# Nanobody designs against cgi121

The target was the EKC/KEOPS complex subunit cgi121 from Schizosaccharomyces pombe.

Target sequence: MILPLFPETQVHVFVYENVSNCAAIHEQLISQNPIYDYAFLDAATILYKKQVYSAIIRALEDRRDEQMKTKTIHSEVILSLSPKTEISSAFRQFSMTKKSKNIVVVKIDSKLTEEEEFERLDKLVEGNRVEFSDEELQKLIDFKVLKKNYKLDPSTLENPLASILSSIALRGYS

Starting nanobody, numbered sequentially along the chain: QVQLVESGGGLVQAGGSLRLSCAASGRTFSSYAMAWFRRAPGKEREFVAAISWRGSSTFYTDSVKGRFTISRDHAKNTVSLQMNSLRPEDTAVYYCAAEPGYSLFDTASEYDYWGQGTRVTVSA

Predicted complex (target, then binder):
């Protein structure tokens, strides 16, 4: 996929359900294995495609403007999902963990087609690929986690998208 | 909720200029990305330009690059489209749109809030 603001940057987003090897993937991420150079997100924290795209766009704008806070663009995507500025908090709240069951995987600066990137990723992830869609994400979300991560109350739960996207946009500027 | 009201449309000769303005009201203008779309007679809405909530990122459709400039003024809660070197094919109803957050999309379905439009007619 190509984002209009960043036409030279190819982005792929994959969703996997029923992943059996998150503990193994997590170990590789801790070891900084370059084969695992993706953003691995816990799907329990992601309700909307726009949530993921907003974090990607913010990460790319911060890279362009030399305002990144983390070492890689993929770690910056994880930070950019958070309404808070603390890096460790963002990773604790949004990253895939050893106990995750469903994941969203982001690749930025891909030199591969979506199919080619999928073939590479599918060797790393033991799970079932599903469509990156609001319909599929809604099946995987944990609303208790979503409420906690974005401090949603009953007035925002009927239309949480605007509140979530504003939190992503305003982090560090409020 | 956000309310958007466009102004500045009118009749202008080819080669001329117009400045469109979109006044925003509501709680969170400062956290919204803003865009201009247009609809020519008999056509679907098409993307024109977008600006991020800080004003730090702008994006234009190819046919208007170098001629149109999007800008925003947080103190006045407005976004503007300066349209220079206008051509008859720029004739359309121009719509202001808003979306919360960082999402700078060129697809109309991604924008939650819309104005009612202002007509621009460019005569040959």
């Amino acid at each position: 996929m190509i984002l209009p603001l960043f036409p030279e940057t190819q982005v792929h987003v994959f969703v996997y359900e029923n992943v059996s090897n998150c503990a193994a993937i997590h170990e590789q991420l801790i070891s900084q294995n370059p084969i695992y150079d993706y953003a691995f997100l816990d799907a329990a924290t992601i309700l909307y495609k726009k949530q993921v795209y907003s974090a990607i766009i913010r990460a790319l704008e911060d890279r362009r403007d030399e305002q990144m806070k983390t070492k890689t663009i993929h770690s910056e995507v994880i930070l950019s999902l958070s309404p808070k500025t603390e890096i460790s908090s963002a990773f604790r709240q949004f990253s895939m963990t050893k106990k995750s069951k469903n994941i969203v995987v982001v690749k930025i600066d891909s030199k591969l087609t979506e199919e080619e990137e999928f073939e590479r990723l599918d060797k790393l992830v033991e799970g079932n690929r599903v469509e990156f869609s609001d319909e599929e994400l809604q099946k995987l979300i944990d609303f208790k986690v979503l409420k906690k991560n974005y401090k949603l109350d009953p007035s925002t739960l009927e239309n949480p998208l605007a509140s979530i996207l504003s939190s992503i946009a305003l982090r560090g500027y409020s | 909720q956000v309310q958007l009201v466009e102004s500045g449309g009118g009749l202008v000769q080819a080669g001329g200029s117009l400045r469109l303005s979109c006044a925003a009201s509501g709680r969170t203008f400062s956290s919204y990305a803003m865009a201009w779309f247009r609809r020519a007679p008999g056509k679907e809405r098409e993307f024109v330009a977008a600006i991020s909530w800080r004003g730090s990122s702008t994006f234009y459709t190819d046919s208007v690059k170098g001629r149109f400039t999007i800008s925003r003024d947080h103190a006045k809660n407005t976004v503007s489209l300066q349209m220079n070197s206008l051509r008859p094919e720029d004739t359309a109803v121009y719509y202001c749109a808003a979306e919360p957050g960082y999402s700078l999309f060129d697809t109309a379905s991604e924008y939650d809030y819309w104005g009612q439009g202002t007509r621009v007619t460019v005569s040959a």

All structures and effects on binding described here were computed, and none was measured in an experiment.

## The CDR loops and target Tyr53, Arg64 and Leu170

Design 1 made the changes S56G in CDR2 and F105W in CDR3. The starting nanobody could not be placed reliably on the target, so the old residues had no assignable contacts. The design scored about level with this parent and was set aside. In its model, the Gly56 backbone hydrogen-bonded to target Arg64, and Trp105 lay against target Met1, Leu3, Pro4 and Tyr53, without evident net benefit.

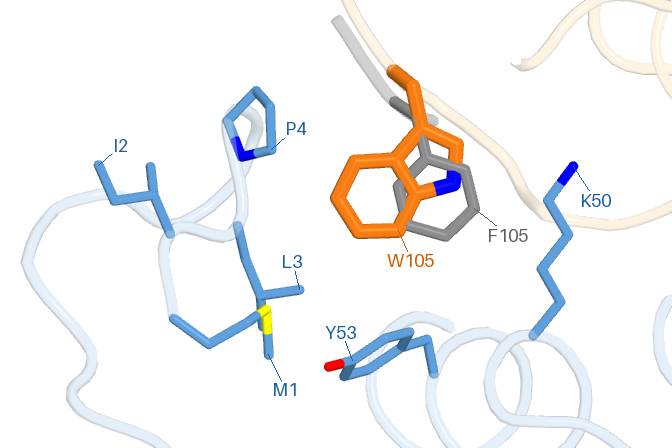
F105W is shown near target Met1, Leu3, Pro4 and Tyr53, with the old side chain gray, the new one orange and target residues blue. Throughout, dashed lines are the polar contacts of just the one model drawn; the text follows the consensus of the predictions, so the two can differ.

Design 2 paired S56G with R27F in CDR1, again on the starting nanobody with its undefined contacts. It was predicted to probably impair binding and was dropped. Its own placement was also uncertain, leaving no structural explanation.

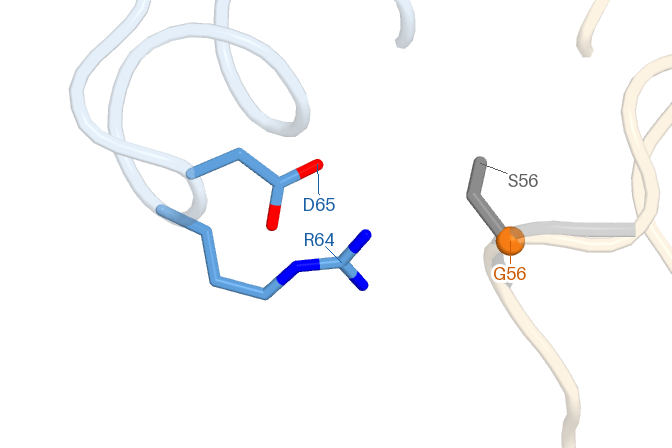
S56G is shown with target Arg64 and Asp65.

Design 3 replaced a serine in each CDR of the same unplaced parent, through S31G, S56G and S103A. The combination was expected to help and became the new parent. Gly31 grazed target Ala169 and Leu170, Gly56 grazed target Arg64, and Ala103 had no consistent partner. Smaller side chains may have let the loops settle against the target, though no single change could be credited.

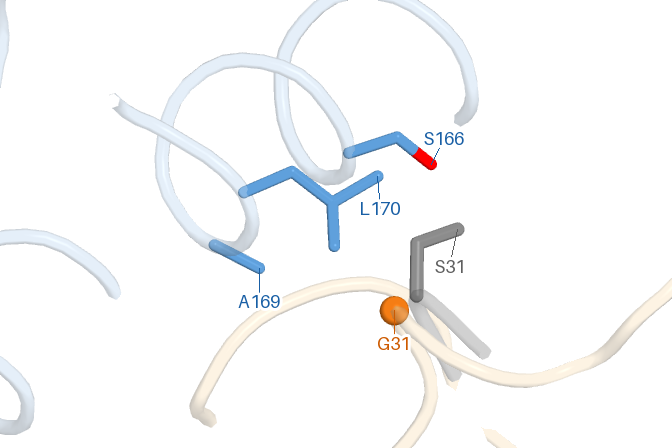
S31G is shown with target Ser166, Ala169 and Leu170.

## CDR3 and target Lys50

Design 4 made only E110D, shortening a CDR3 residue whose backbone hydrogen-bonded to target Lys50. The change was computed to be probably unfavorable, so Glu110 stayed. Asp110 kept the backbone bond, but contacts shifted elsewhere. Binder Trp53 moved from target Leu170 to Arg58, and binder Phe59 and Tyr102 lost packing with target Leu5 and Ser54, respectively. New hydrogen bonds from binder Gly101 and Tyr102 apparently did not compensate, suggesting that the longer acid supported a better overall fit.

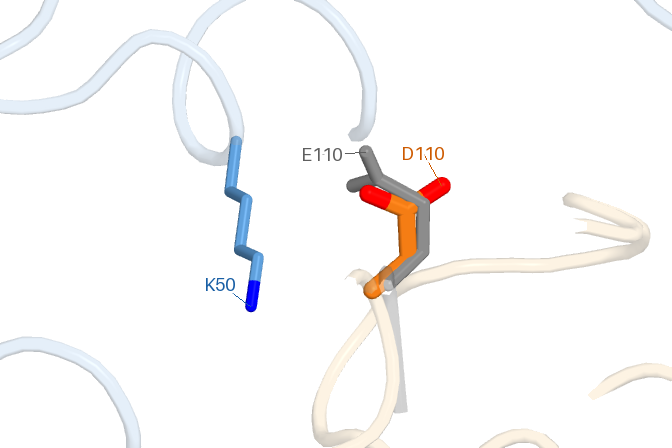
E110D is shown with target Lys50.

## Around target Ser166, Leu170 and Pro4

Design 5 combined S30K and G31S in CDR1 with S52T in CDR2. The old residues made only light contact: Ser30 with target Leu170, Gly31 with target Ala169 and Leu170, and Ser52 with target Glu61. Predicted binding was essentially unchanged, and the parent stayed. Lys30 only brushed Leu170, while Ser31 packed against it and hydrogen-bonded to target Ser166. Thr52 hydrogen-bonded to Glu61, and binder Glu110 lost its backbone bond to target Lys50. The new polar contacts may have done little more than repay the cost of displacing water.

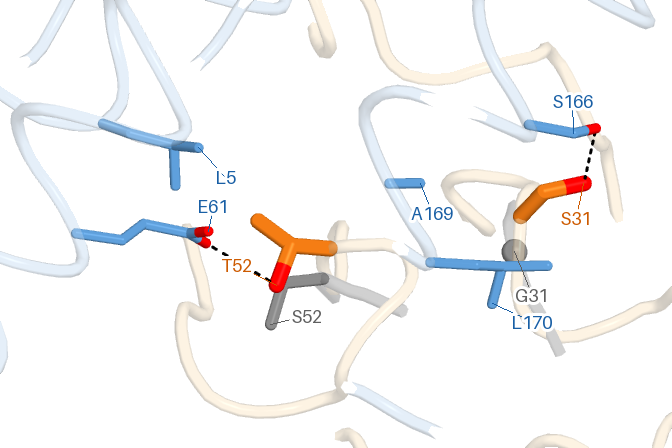
G31S and S52T are shown with target Leu5, Glu61, Ser166, Ala169 and Leu170.

Design 6 joined R27F with G31S. Arg27 had no lasting target contact, and Gly31 sat at the edge of target Ala169 and Leu170. The pair was computed to be roughly neutral and was not kept. Phe27 found no partner, and Ser31 rested against target Ser166, again with no sign of an advantage over glycine.

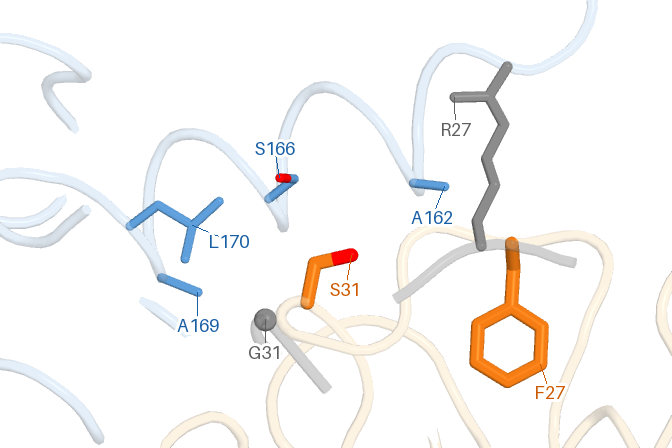
G31S and R27F are shown with target Ala162, Ser166, Ala169 and Leu170.

Design 7 combined S30K with D106N in CDR3. Ser30 had skimmed target Leu170, and Asp106 had packed against target Pro4. The design scored far above the parent and replaced it. Lys30 now lay against Leu170, Asn106 touched Pro4 only lightly, and binder Phe105 reached target Leu3, while binder Glu110 lost its backbone bond to target Lys50. Lysine's long hydrocarbon stem could suit the leucine, and a neutral amide may have cost less than a charge beside the target's nonpolar N-terminal loop. Neither contribution was isolated.

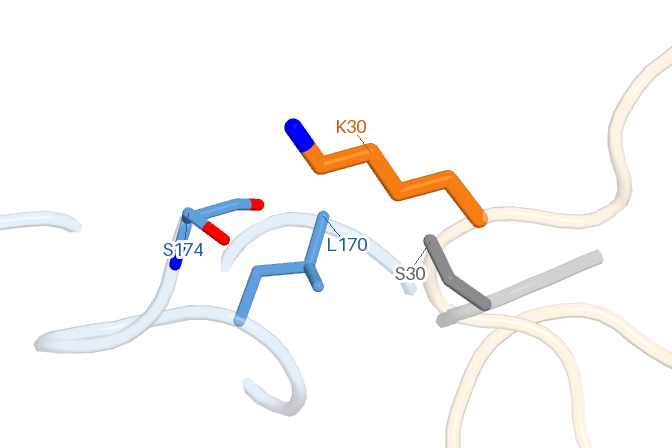
S30K is shown with target Leu170 and Ser174.

Design 8 made A50S in CDR2 and N106D. Binder Ala50 had no regular target partner, and Asn106 was just within reach of target Pro4. The pair was predicted to impair binding greatly and was discarded. Ser50 likewise had no partner, and Asp106 kept the faint Pro4 contact. Binder Ser57 lost packing with target Leu5, although binder Leu104 reached target Ile57 and the Glu110 backbone bond returned. Together with design 7, this suggested that a negative charge at 106 was costly, but A50S could have shared the blame.

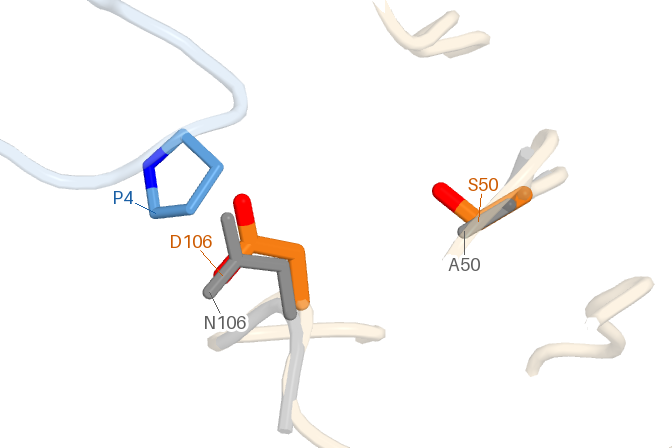
N106D and A50S are shown with target Pro4.

## The target helix from Lys50 to Asp65

Design 9 made R27F, A50T, G56S and L104V. Binder Arg27 and Ala50 lacked stable contacts, Gly56 grazed target Arg64, and Leu104 in CDR3 packed against target Lys50 and Tyr53. The set was predicted to improve binding and was carried forward as the parent.

Ser56 hydrogen-bonded to target Glu61 and, through its backbone, to Arg64. Val104 kept the leucine's partners, Thr50 brushed target Leu5, and Phe27 remained unengaged. Binder Lys30 and Trp53 gained hydrogen bonds to the target backbone at Tyr173 and Ala169, respectively, while binder Phe105 lost its packing with target Leu3. The restored hydroxyl at 56 and the smaller residue at 104 may have helped seat the loops, but their effects could not be separated from the other changes.

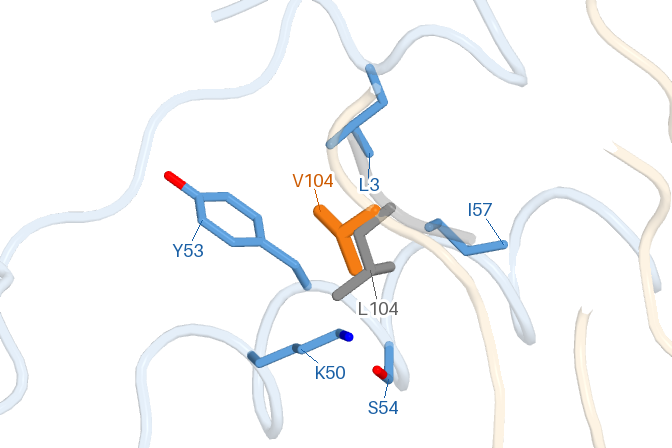
L104V is shown with target Leu3, Lys50, Tyr53, Ser54 and Ile57.

Design 10 paired G31P with V104I. Gly31 had lightly contacted target Ala169 and Leu170, and Val104 had rested on target Lys50 and Tyr53. It scored far below the parent, which was retained. Pro31 pressed against target Ser166, Ala169 and Leu170, and Ile104 added target Ile57. Binder Lys30 gained a backbone bond to Ser166 but lost its Leu170 packing and its bond to target Tyr173, and binder Ser52 lost its bond to target Glu61. Replacing flexible glycine with rigid proline may have displaced CDR1, although isoleucine could also have contributed.

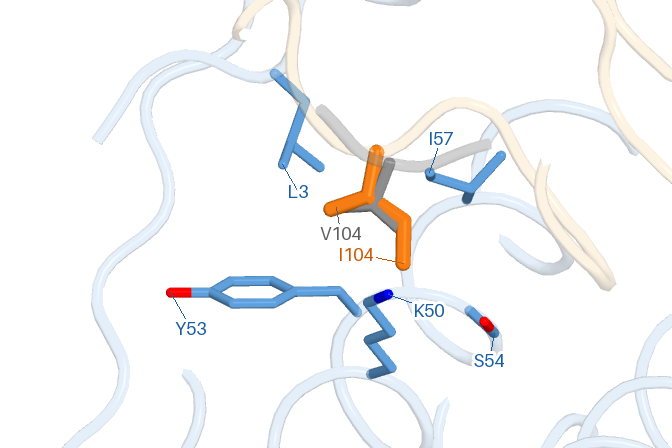
V104I is shown with target Lys50, Tyr53 and Ile57.

Design 11 combined V104I with S57A in CDR2. Binder Ser57 had packed against target Leu5 and hydrogen-bonded to target Glu61 and Arg64, while Val104 lay on target Lys50 and Tyr53. The changes were expected to make little difference and were not adopted. Both positions kept their packing. Alanine gave up the serine's hydrogen bonds, a loss perhaps offset by new contacts from binder Arg54 to target Glu61 and Gln67, even though Arg54 also approached the like-charged target Arg58.

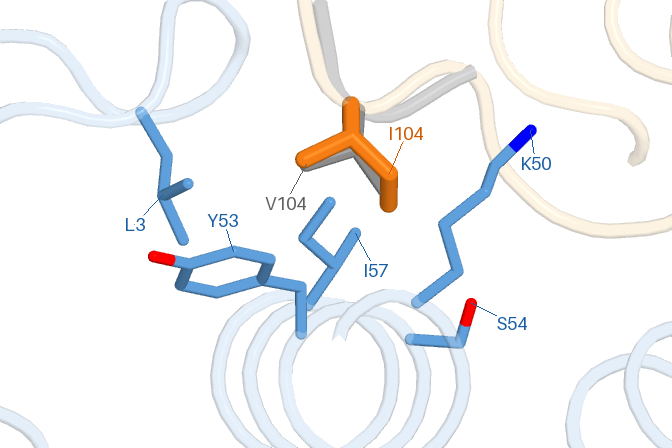
V104I is shown among target Leu3, Lys50, Tyr53, Ser54 and Ile57.

Design 12 made V104I, at that same Lys50 and Tyr53 contact, alongside Y32F in CDR1, where Tyr32 had no persistent target partner. The pair was computed as likely to hurt, and the parent stayed. Phe32 remained unengaged, and Ile104 packed only against target Tyr53. Salt bridges from binder Arg54 to target Asp65 and from binder Glu110 to target Lys50 disappeared, as did Asn106 packing with target Pro4. Weaker charge pairing may explain the result, though its link to either change was unclear.

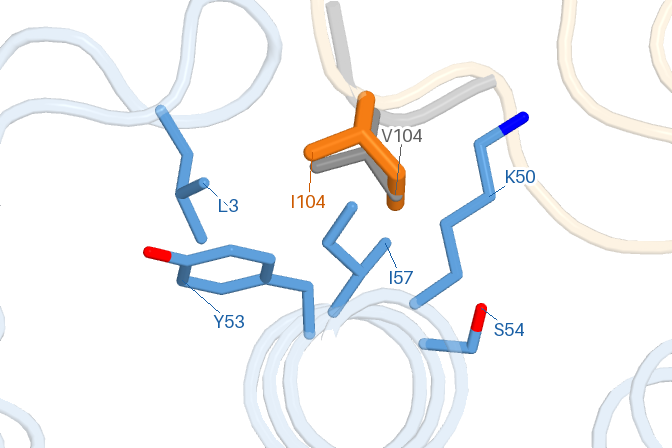
V104I is shown near target Lys50, Tyr53 and Ser54.

Design 13 coupled V104I with F59I in CDR2. Phe59 had lain against target Pro4, and Val104 against target Lys50 and Tyr53. The result was computed to be probably unfavorable, and neither change was kept. Ile59 added target Leu5, and Ile104 added target Ser54 and Ile57. However, binder Ser52 lost its bond to target Glu61, binder Trp53 its packing with target Ala169, and binder Ser56 its backbone bond to target Arg64. Extra nonpolar contact may have come at the expense of the CDR2 fit.

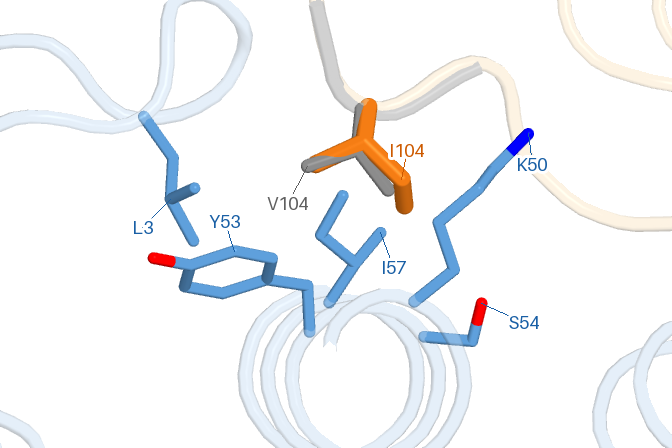
V104I is shown beside target Lys50, Tyr53, Ser54 and Ile57.

## Position 27 in CDR1

Design 14 made F27R alone, at a residue with no sustained target contact. It scored about the same as the parent, so Phe27 stayed. Arg27 also found no partner. Binder Lys30 and Trp53 lost their hydrogen bonds to the target backbone, while binder Arg54 gained one to target Gln67. This suggested that the choice at 27 mattered little and that those backbone bonds were replaceable.

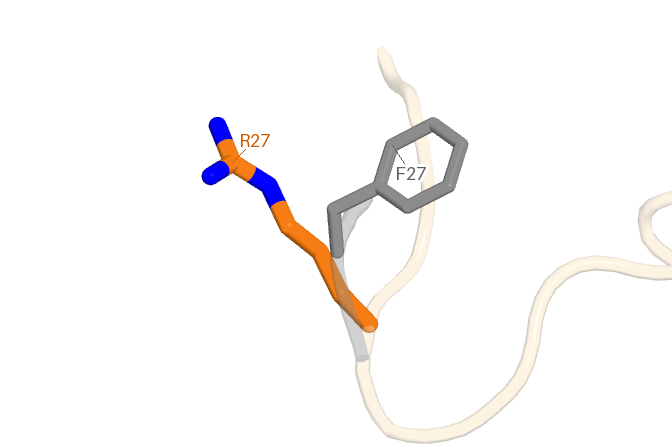
F27R is shown with no target residue close enough to be drawn.

## The whole interface

Design 9 was the best overall, scoring far above the start with a confidently predicted interface. It carried R27F, S30K, S31G, A50T, S103A, L104V and D106N, with position 56 back at serine.

Final sequence: QVQLVESGGGLVQAGGSLRLSCAASGFTFKGYAMAWFRRAPGKEREFVATISWRGSSTFYTDSVKGRFTISRDHAKNTVSLQMNSLRPEDTAVYYCAAEPGYAVFNTASEYDYWGQGTRVTVSA

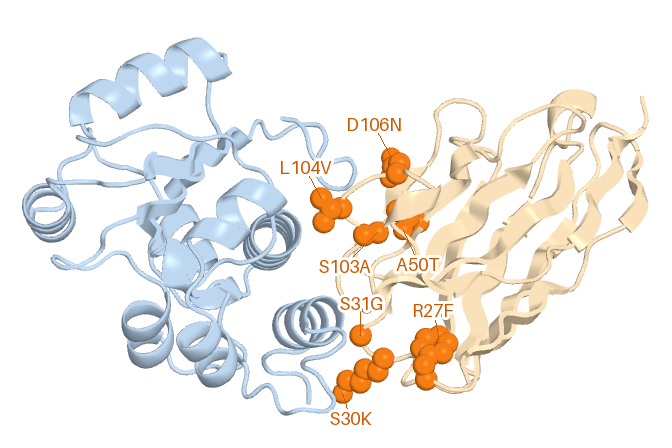
The final complex is shown with the target pale blue, the binder pale orange and side chains that differ from the start as orange spheres.

The predictions favored a binder with polar CDR2 residues facing the charged end of the target helix. Small hydroxyl side chains at binder positions 52, 56 and 57 bonded to target Glu61, although alanine was tolerated at 57 alongside V104I. Binder Arg54 formed salt bridges with target Glu61, Asp62 and Asp65. At the helix's other end, binder Glu99 and Glu110 paired with target Lys50.

Aromatic and aliphatic groups supplied the modelled packing. Binder Tyr102 spanned target Ser54, Ile57, Arg58, Glu61 and Ala169, while binder Lys30 and Trp53 covered target Leu170 and Tyr173. Binder Val104 and Phe105 met target Tyr53, and binder Phe59 and the neutral Asn106 met target Pro4.

The predictions leaned most strongly against designs introducing proline at binder position 31 or aspartate at 106, and more tentatively against E110D, Y32F and F59I. No design with isoleucine at 104 scored above its valine parent. Of these changes, only E110D was examined alone. Overall, the models favored a small residue at 31, a compact nonpolar one at 104 and an uncharged one at 106, and they did not reward added packing that disturbed the CDR2 hydrogen bonds.